# Varying a minibinder against a Bacillales FeS cluster biogenesis protein

Target sequence: MMITDEAKNYIQSILEEQQTENLRLYAVAGCCGPQIGLSLDAPEQTDELIDVNGIRVAVAPDAKEMAEELALDFDTQGEQGGLVMIGAPTGC

Starting binder sequence: SRMRAYADLALLPVRGGKIATIDAIAAYEEIDGRLIPRWLLGAVRVEGVDLPFPLRPEPDETPREAFARLRREARRIANAWLAAQ

A model of the two together, with the target as the first chain:
């Protein structure tokens, strides 16, 4: 898993405002297999905790393989600006 | 693969001075430099309660437009739930 400095800056601002310490990655059932979800929820007992570029990330067991290939970036371009998930499975 | 996923993590002021959080994922297929919406997932939470949030992608909707619509709907849903408390 990778998090760019731009994504880190955005994520840190949200974590600080919400006074929370982690991201959480989880799997959601999709039409063509599992999709990856991203939340501010506290870690669950079975989650794997990792540090990625100074961000604490809780990885649900069913998201572990998807998380290995995942990169979080921040797209600053125009109308498409925002947090971007690269390498995430997106269905069909 | 030409698939891209965009994420939104947002804090939404809602009624009663409360804050709702939204997390959303919007998936697009990139074809010839154009983004084609494929699916949309969203969750809204207020006061530790997950609220139902069933939305689908709109045709020709950019990620920014999709998240703006999701945030509007999330605020509406959160405010309705709070009014019923």

Our target is an FeS cluster biogenesis domain-containing protein from Bacillales, possibly a single domain of it, and our binder has 85 residues. Every structure here is modelled, and every gain, loss or tie is a computed estimate, not a measurement.

The site is built largely from strands. The binder's first strand pairs, backbone to backbone, with target L83 and M85. Other binder side chains cover target Y26, V28, Q35 and the stretch from L38 to D41, and reach out to target Q18, Q80 and T90. We compare each design with the best so far, called the reference, beginning with the starting binder.

## I19Q

We begin in the binder's third strand with I19Q, which comes out far behind in the prediction. I19 has no steady contact with the target, yet with glutamine there the binder cannot be placed reliably. The contacts do not explain this; perhaps the hydrophobic isoleucine supports the binder's own fold.

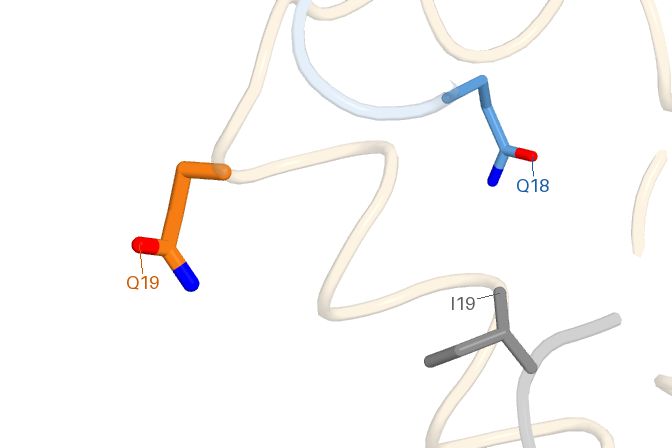
I19Q laid onto the reference pose near target Q18, with the old side chain gray, the new one orange and the target residue blue. Dashes in these pictures mark polar contacts in a single prediction; the discussion ignores those that don't recur across predictions.

## R4E/L11P

Changing the first and second strands together, R4E/L11P is predicted to destabilize the complex severely. Binder R4 has no stable partner on the target, while L11 rests against target Q18. The variant has no dependable binding geometry. Proline may disrupt the strand by removing a backbone hydrogen-bond donor, but we cannot separate that from the charge reversal.

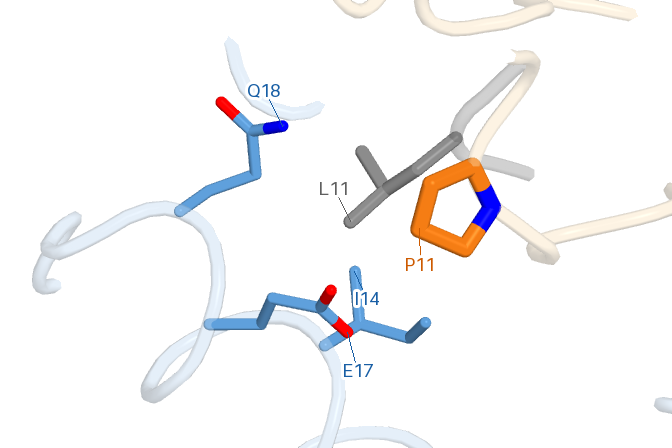
L11P superimposed on the reference pose, with target I14, E17 and Q18.

## R38D

With R38D, in the fourth strand, predicted affinity falls sharply. Binder R38 makes no persistent target contact, so no specific lost interaction explains why the modelled complex becomes uncertain. Aspartate reverses the charge and is generally a poor strand former, and either could matter.

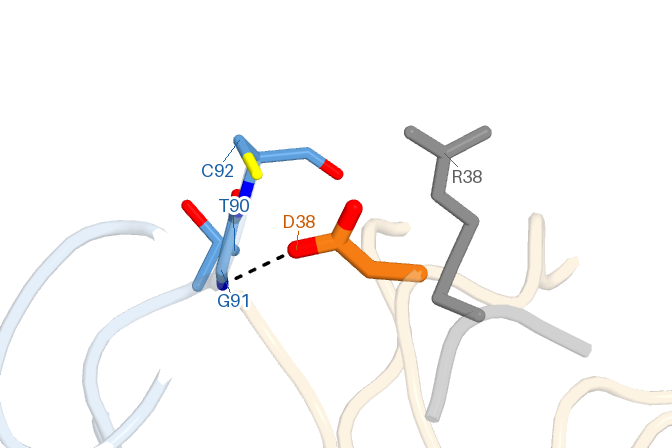
R38D shown with target T90, G91 and C92.

## A7M

A7M is computed to be strongly unfavorable. Binder A7, in the first strand, forms a backbone hydrogen bond with target L83 and nestles against target L83 and M85. With methionine, no clear binding mode emerges. A plausible reading is that a long side chain crowds a spot where the backbones must approach closely.

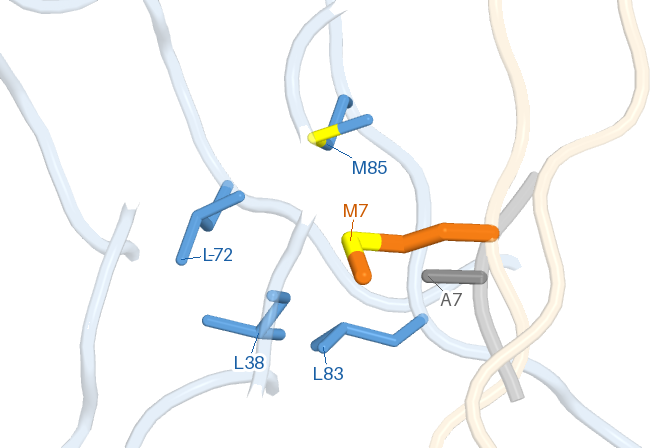
A7M among target L38, L72, L83 and M85.

## L9S/L11M

The pair L9S/L11M lands far behind the reference in the prediction. Binder L9, in the loop after the first strand, lies across target L38, S39 and L40, and binder L11 meets target Q18. The new arrangement is too uncertain to read. Serine offers much less nonpolar surface than leucine, although the methionine may share responsibility.

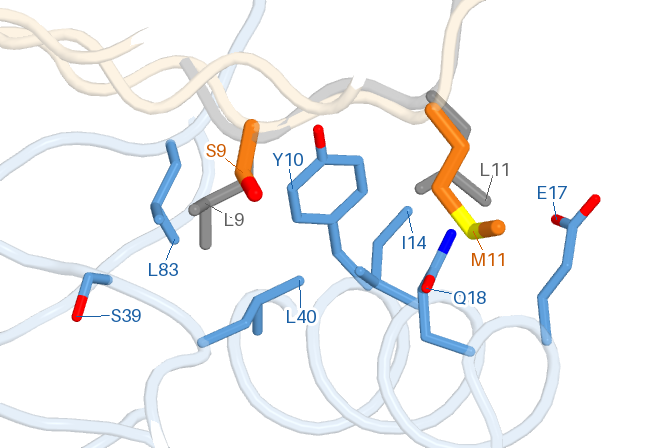
L9S/L11M laid onto the reference pose, with target Y10, I14, Q18, S39 and L40.

## R64K

In the binder's helix, R64K leaves predicted affinity about the same, and we keep the reference. Arginine only grazes target E79, and lysine does likewise. Exchanging one long, positive side chain for another at the rim apparently matters little.

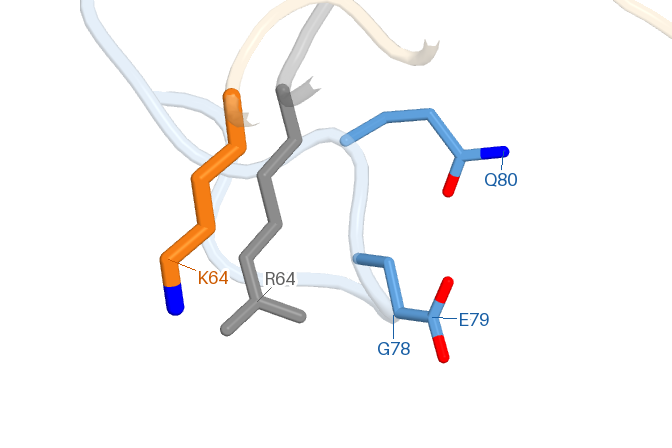
R64K beside target G78, E79 and Q80.

## A5Q

Back in the first strand, A5Q is predicted to stabilize the complex greatly, and it becomes the reference. Binder A5 pairs its backbone with target M85. Glutamine keeps that bond and adds a hydrogen bond to the backbone of target P89. Its long, amide-tipped side chain seems well suited to reaching a loop whose backbone is available for bonding.

Elsewhere, binder L11 now touches target L40, and binder T21 leans against target D41 and hydrogen-bonds to it. We carry Q5 forward.

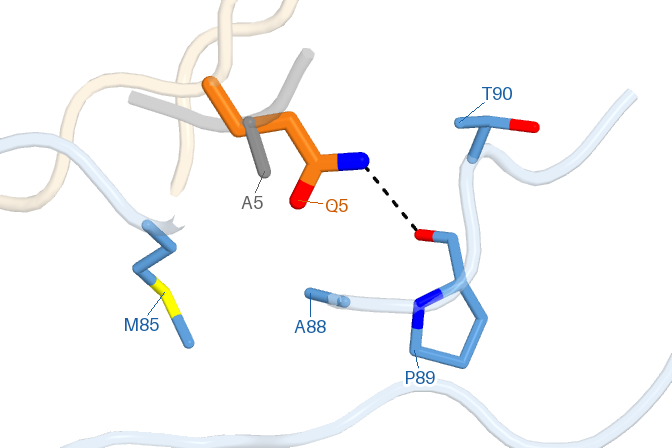
A5Q with target M85, A88, P89 and T90.

## L9Y/P63S

Predicted affinity drops steeply with L9Y/P63S. In the reference, the binder's loop residue L9 covers target L38 to L40, and its helix residue P63 sits against target Q80. The variant cannot be positioned with confidence. Tyrosine adds bulk and serine frees a constrained backbone, so either change could be responsible.

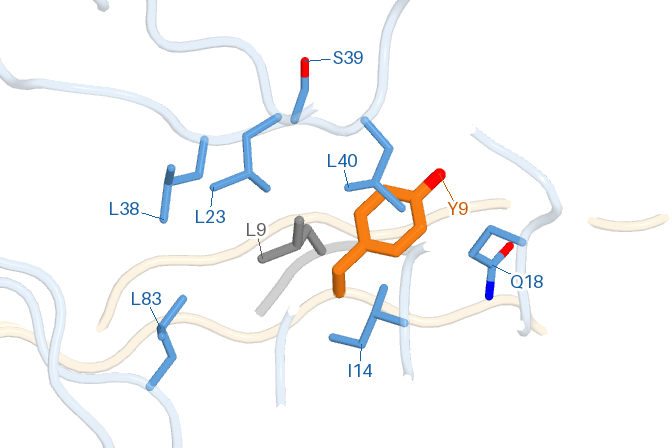
L9Y surrounded by target I14, Q18, L23, L38, S39, L40 and L83.

## T62N/P63H

T62N/P63H, where a binder loop enters the helix, is computed to be highly unfavorable. T62 has no lasting target contact, whereas P63 touches target Q80, and the variant yields no trustworthy complex. Threonine followed by proline often starts a helix well, so the pair may disturb the binder's local structure.

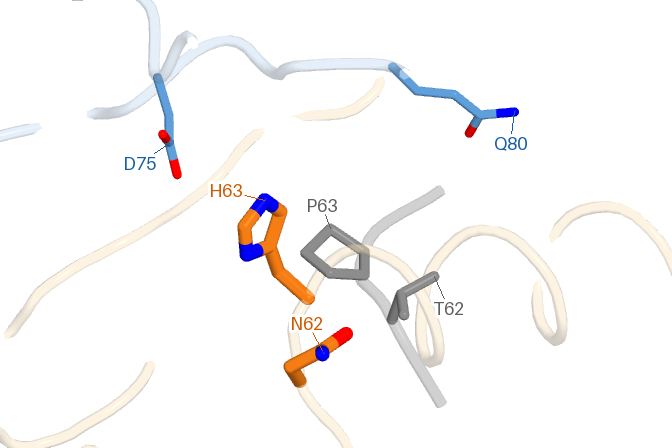
T62N/P63H shown with target D75 and Q80.

## Y6R/R45K

Y6R/R45K comes out a long way behind in the prediction. In the binder's first strand, Y6 hydrogen-bonds to target D75 and lies against target D75 and V84. In its fourth, R45 forms a salt bridge with target D41. The variant's contacts cannot be assigned reliably. Since lysine keeps the positive charge, the lost aromatic ring is a natural suspect, but neither change is tested alone.

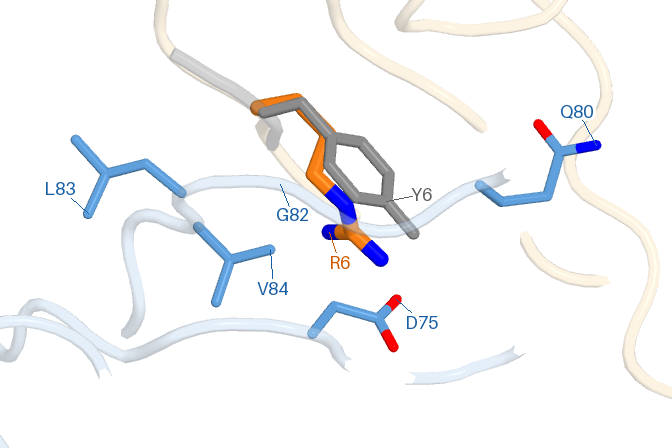
Y6R overlaid on the reference pose, with target D75, Q80, G82, L83 and V84.

## A7L/D23Y

A7L/D23Y is predicted to destabilize the complex substantially. Binder L7 retains alanine's contacts and also reaches target L38. In the third strand, binder D23 hydrogen-bonds to target Y26 and touches target Y26, L38 and S39, while the replacement tyrosine contacts only target G37.

Several links also vanish elsewhere: binder R4's salt bridge to target D75, L11's backbone hydrogen bond to target Q18, and T21's hydrogen bond to target D41. The larger side chains may together shift the binder out of position.

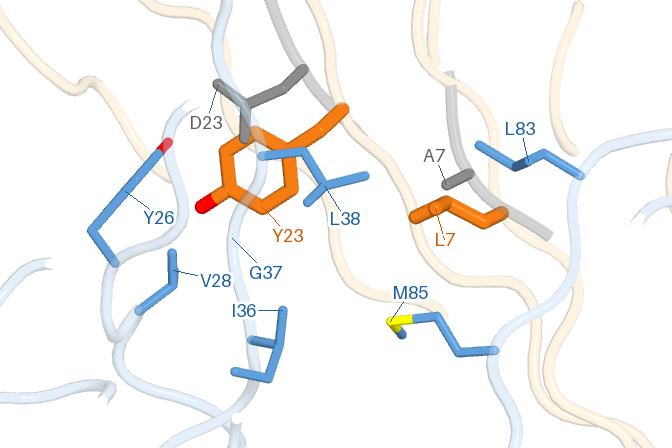
A7L/D23Y with target Y26, V28, G37, L38, L83 and M85.

## D23A

With D23A alone, predicted affinity falls a long way. Alanine cannot make aspartate's hydrogen bond to target Y26, and it offers less surface to target L38 and S39. The binder's placement becomes doubtful. The change does remove a negative charge close to target D41, but in this sequence that relief apparently fails to cover the loss.

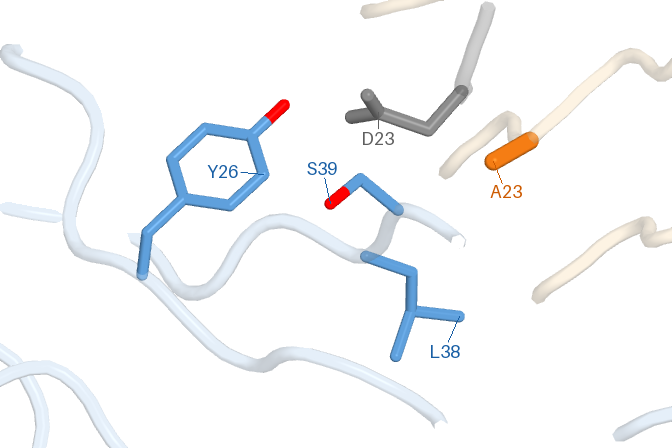
D23A facing target Y26, L38 and S39.

## A27Q

Farther along the third strand, A27Q is computed to be very unfavorable. Binder A27 has no steady target contact, whereas glutamine rests on target T90 and hydrogen-bonds to the backbone of target G91. Binder Q5 also gains packing with target M85.

However, packing is lost between binder Y6 and target D75, L11 and target L40, and T21 and target D41. A new bond near the target's tail may come at the cost of the wider fit.

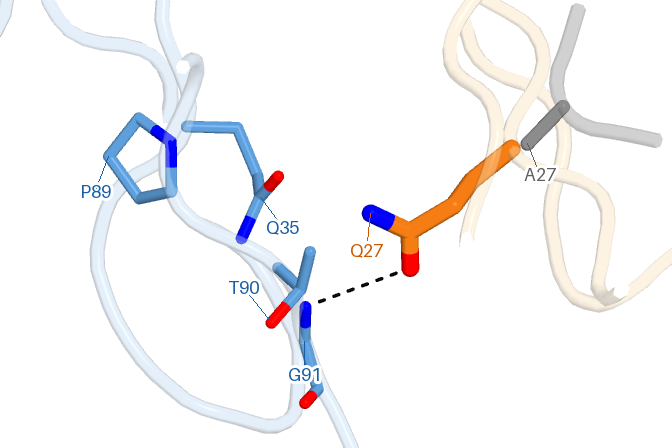
A27Q near target Q35, P89, T90 and G91.

## A10E

In the second strand, A10E puts the design far behind in the prediction. Alanine brushes target L40, and glutamate only skims target Y10. Meanwhile, binder L11 loses its backbone hydrogen bond to target Q18, T21 its packing with target D41, and D23 its contact with target S39. The added charge finds no firm partner and seems to unsettle its surroundings.

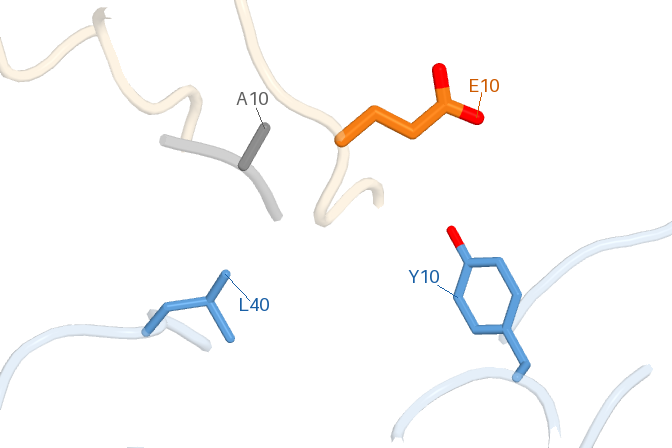
A10E with target Y10 and L40.

## L9W

L9W lowers predicted affinity, plainly though not drastically. From its loop, the leucine touches target L38, S39 and L40. Tryptophan spreads over target I14, L23, L38, L40 and L83 and hydrogen-bonds to the backbone of target L38. Binder D8 gains a hydrogen bond to target Y10, and binder W39 meets target Q35.

In exchange, binder A7 loses its packing with target L83, and binder L11 loses its backbone bond to target Q18 and its contact with target L40. The ring suits this hydrophobic patch chemically, but accommodating it may displace its neighbors.

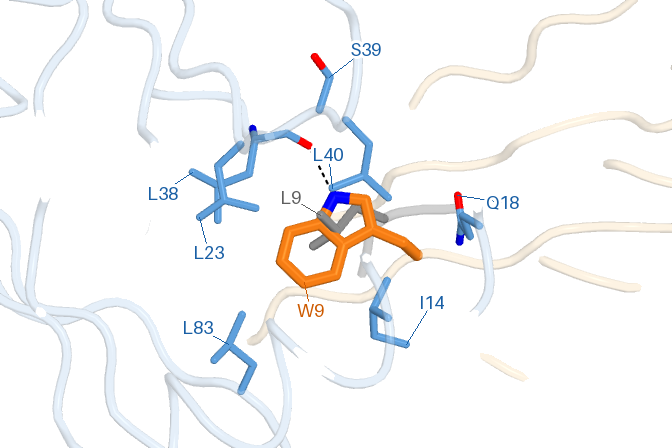
L9W among target I14, Q18, L23, L38, S39, L40 and L83.

## R64N

R64N is computed to be roughly neutral, so the reference stands. From the binder's helix, arginine lightly touches target E79 and G81, while asparagine settles against target Q80 and hydrogen-bonds to it. Binder L41, however, loses contact with target V28. These effects may cancel, or this rim position may simply contribute little.

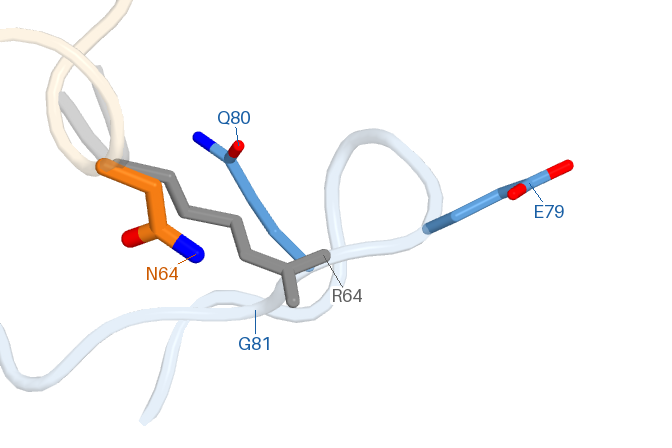
R64N beside target E79, Q80 and G81.

## P63L

Next door, P63L is predicted to be strongly destabilizing. The proline rests against target Q80, and with leucine there is no convincing bound arrangement. Here position 63 changes alone, and the result agrees with the paired designs carrying serine or histidine. Proline's compact, rigid ring probably matters for the contact, the start of the helix, or both.

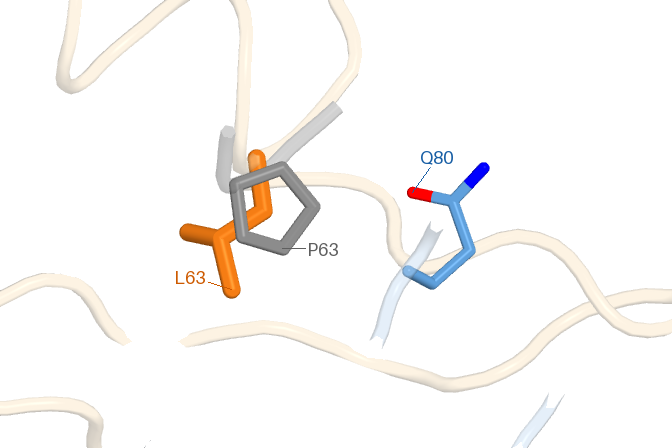
P63L laid onto the reference pose next to target Q80.

## L9N/R45G

L9N/R45G brings a large fall in predicted affinity. Asparagine puts a polar group where the binder's loop covers target L38 to L40, and glycine removes the side chain that forms a salt bridge with target D41. Glycine may also loosen the fourth strand. The modelled complex is unreliable, and we cannot apportion the loss.

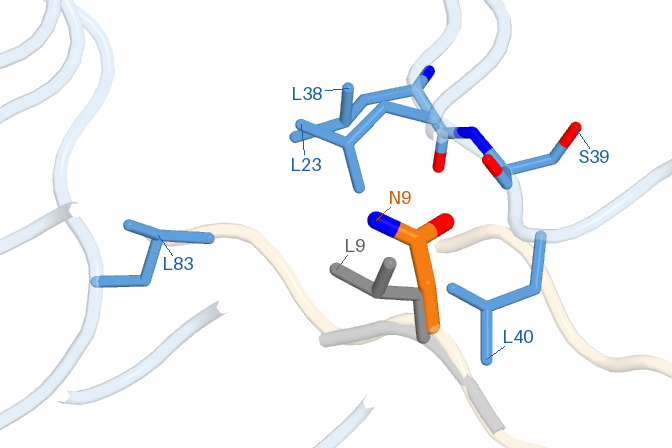
L9N superimposed on the reference pose, with target L23, L38, S39, L40 and L83.

## L9P/D23A

L9P/D23A comes out ahead in the prediction and becomes the reference. In the loop, proline preserves leucine's contacts with target L38, S39 and L40. In the third strand, alanine lies against target Y26 and G37, giving up the hydrogen bond to target Y26 but also the like charge near target D41. Binder A7 shifts its packing from target L83 to target L38, binder G33 gains a backbone hydrogen bond to target Q77, and binder W39 meets target Q35.

Recall that D23A alone falls far behind the same reference. Proline therefore makes the difference when alanine is present, perhaps by shaping the loop so that the smaller residue can seat well. We have no design with L9P alone, so we cannot say whether the alanine helps in return.

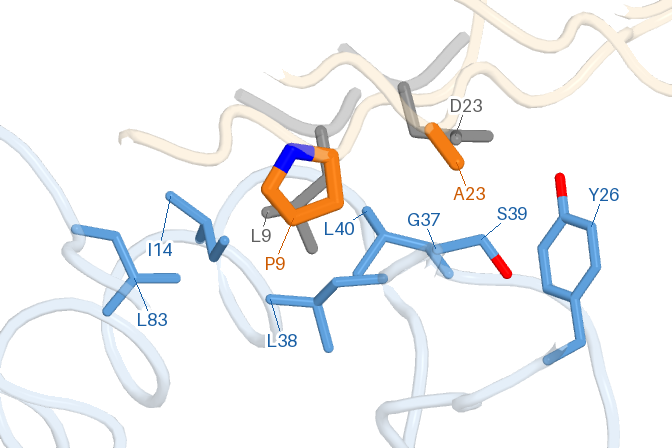
L9P/D23A with target I14, Y26, G37, L38, S39, L40 and L83.

## A5Q/L9P/D23A and what the target wants

The best design overall carries A5Q/L9P/D23A. It comes out far ahead of the start in the prediction, with a confidently modelled interface.

Final binder sequence: SRMRQYADPALLPVRGGKIATIAAIAAYEEIDGRLIPRWLLGAVRVEGVDLPFPLRPEPDETPREAFARLRREARRIANAWLAAQ

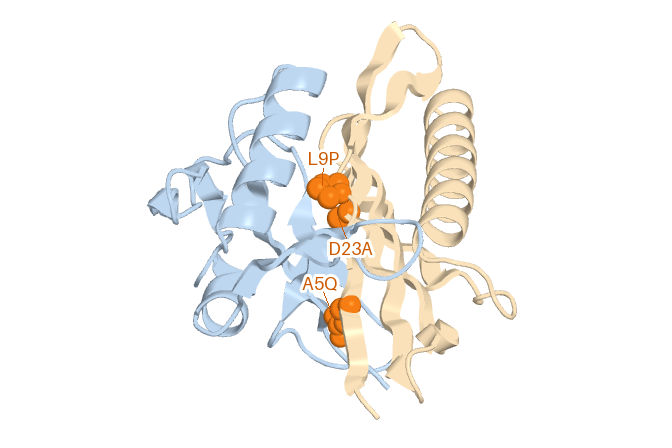
The whole final complex, with the target pale blue, the binder pale orange and the side chains of A5Q/L9P/D23A as orange spheres.

The predictions favor a binder strand paired with the backbone of target L83 and M85. Along it, they favor glutamine at position 5 to reach target P89, and a small residue at 7. The best design also keeps Y6 against target D75 and V84, and R4 in a salt bridge with target D75.

Over target Y26 and G37 to L40, the favored combination is compact and nonpolar: binder P9 together with A23. Around it, hydrophobic binder residues meet the target, with L11 at target Q18 and L40, I25 at target M85, W39 at target Q35 and T90, and L41 at target V28. Polar partners complete the surface: binder T21 bonds to target D41, D50 to target Y26, and positive R45 to target D41 and E44. In the binder's helix, proline is preferred at 63, while 64 tolerates lysine or asparagine.

The predictions argue against bulk at binder positions 7 and 9, alanine at 23 without the accompanying proline, and I19Q, R38D, A27Q or A10E, even though those positions scarcely engage the target. Above all, they favor new contacts that leave the surrounding interface largely intact.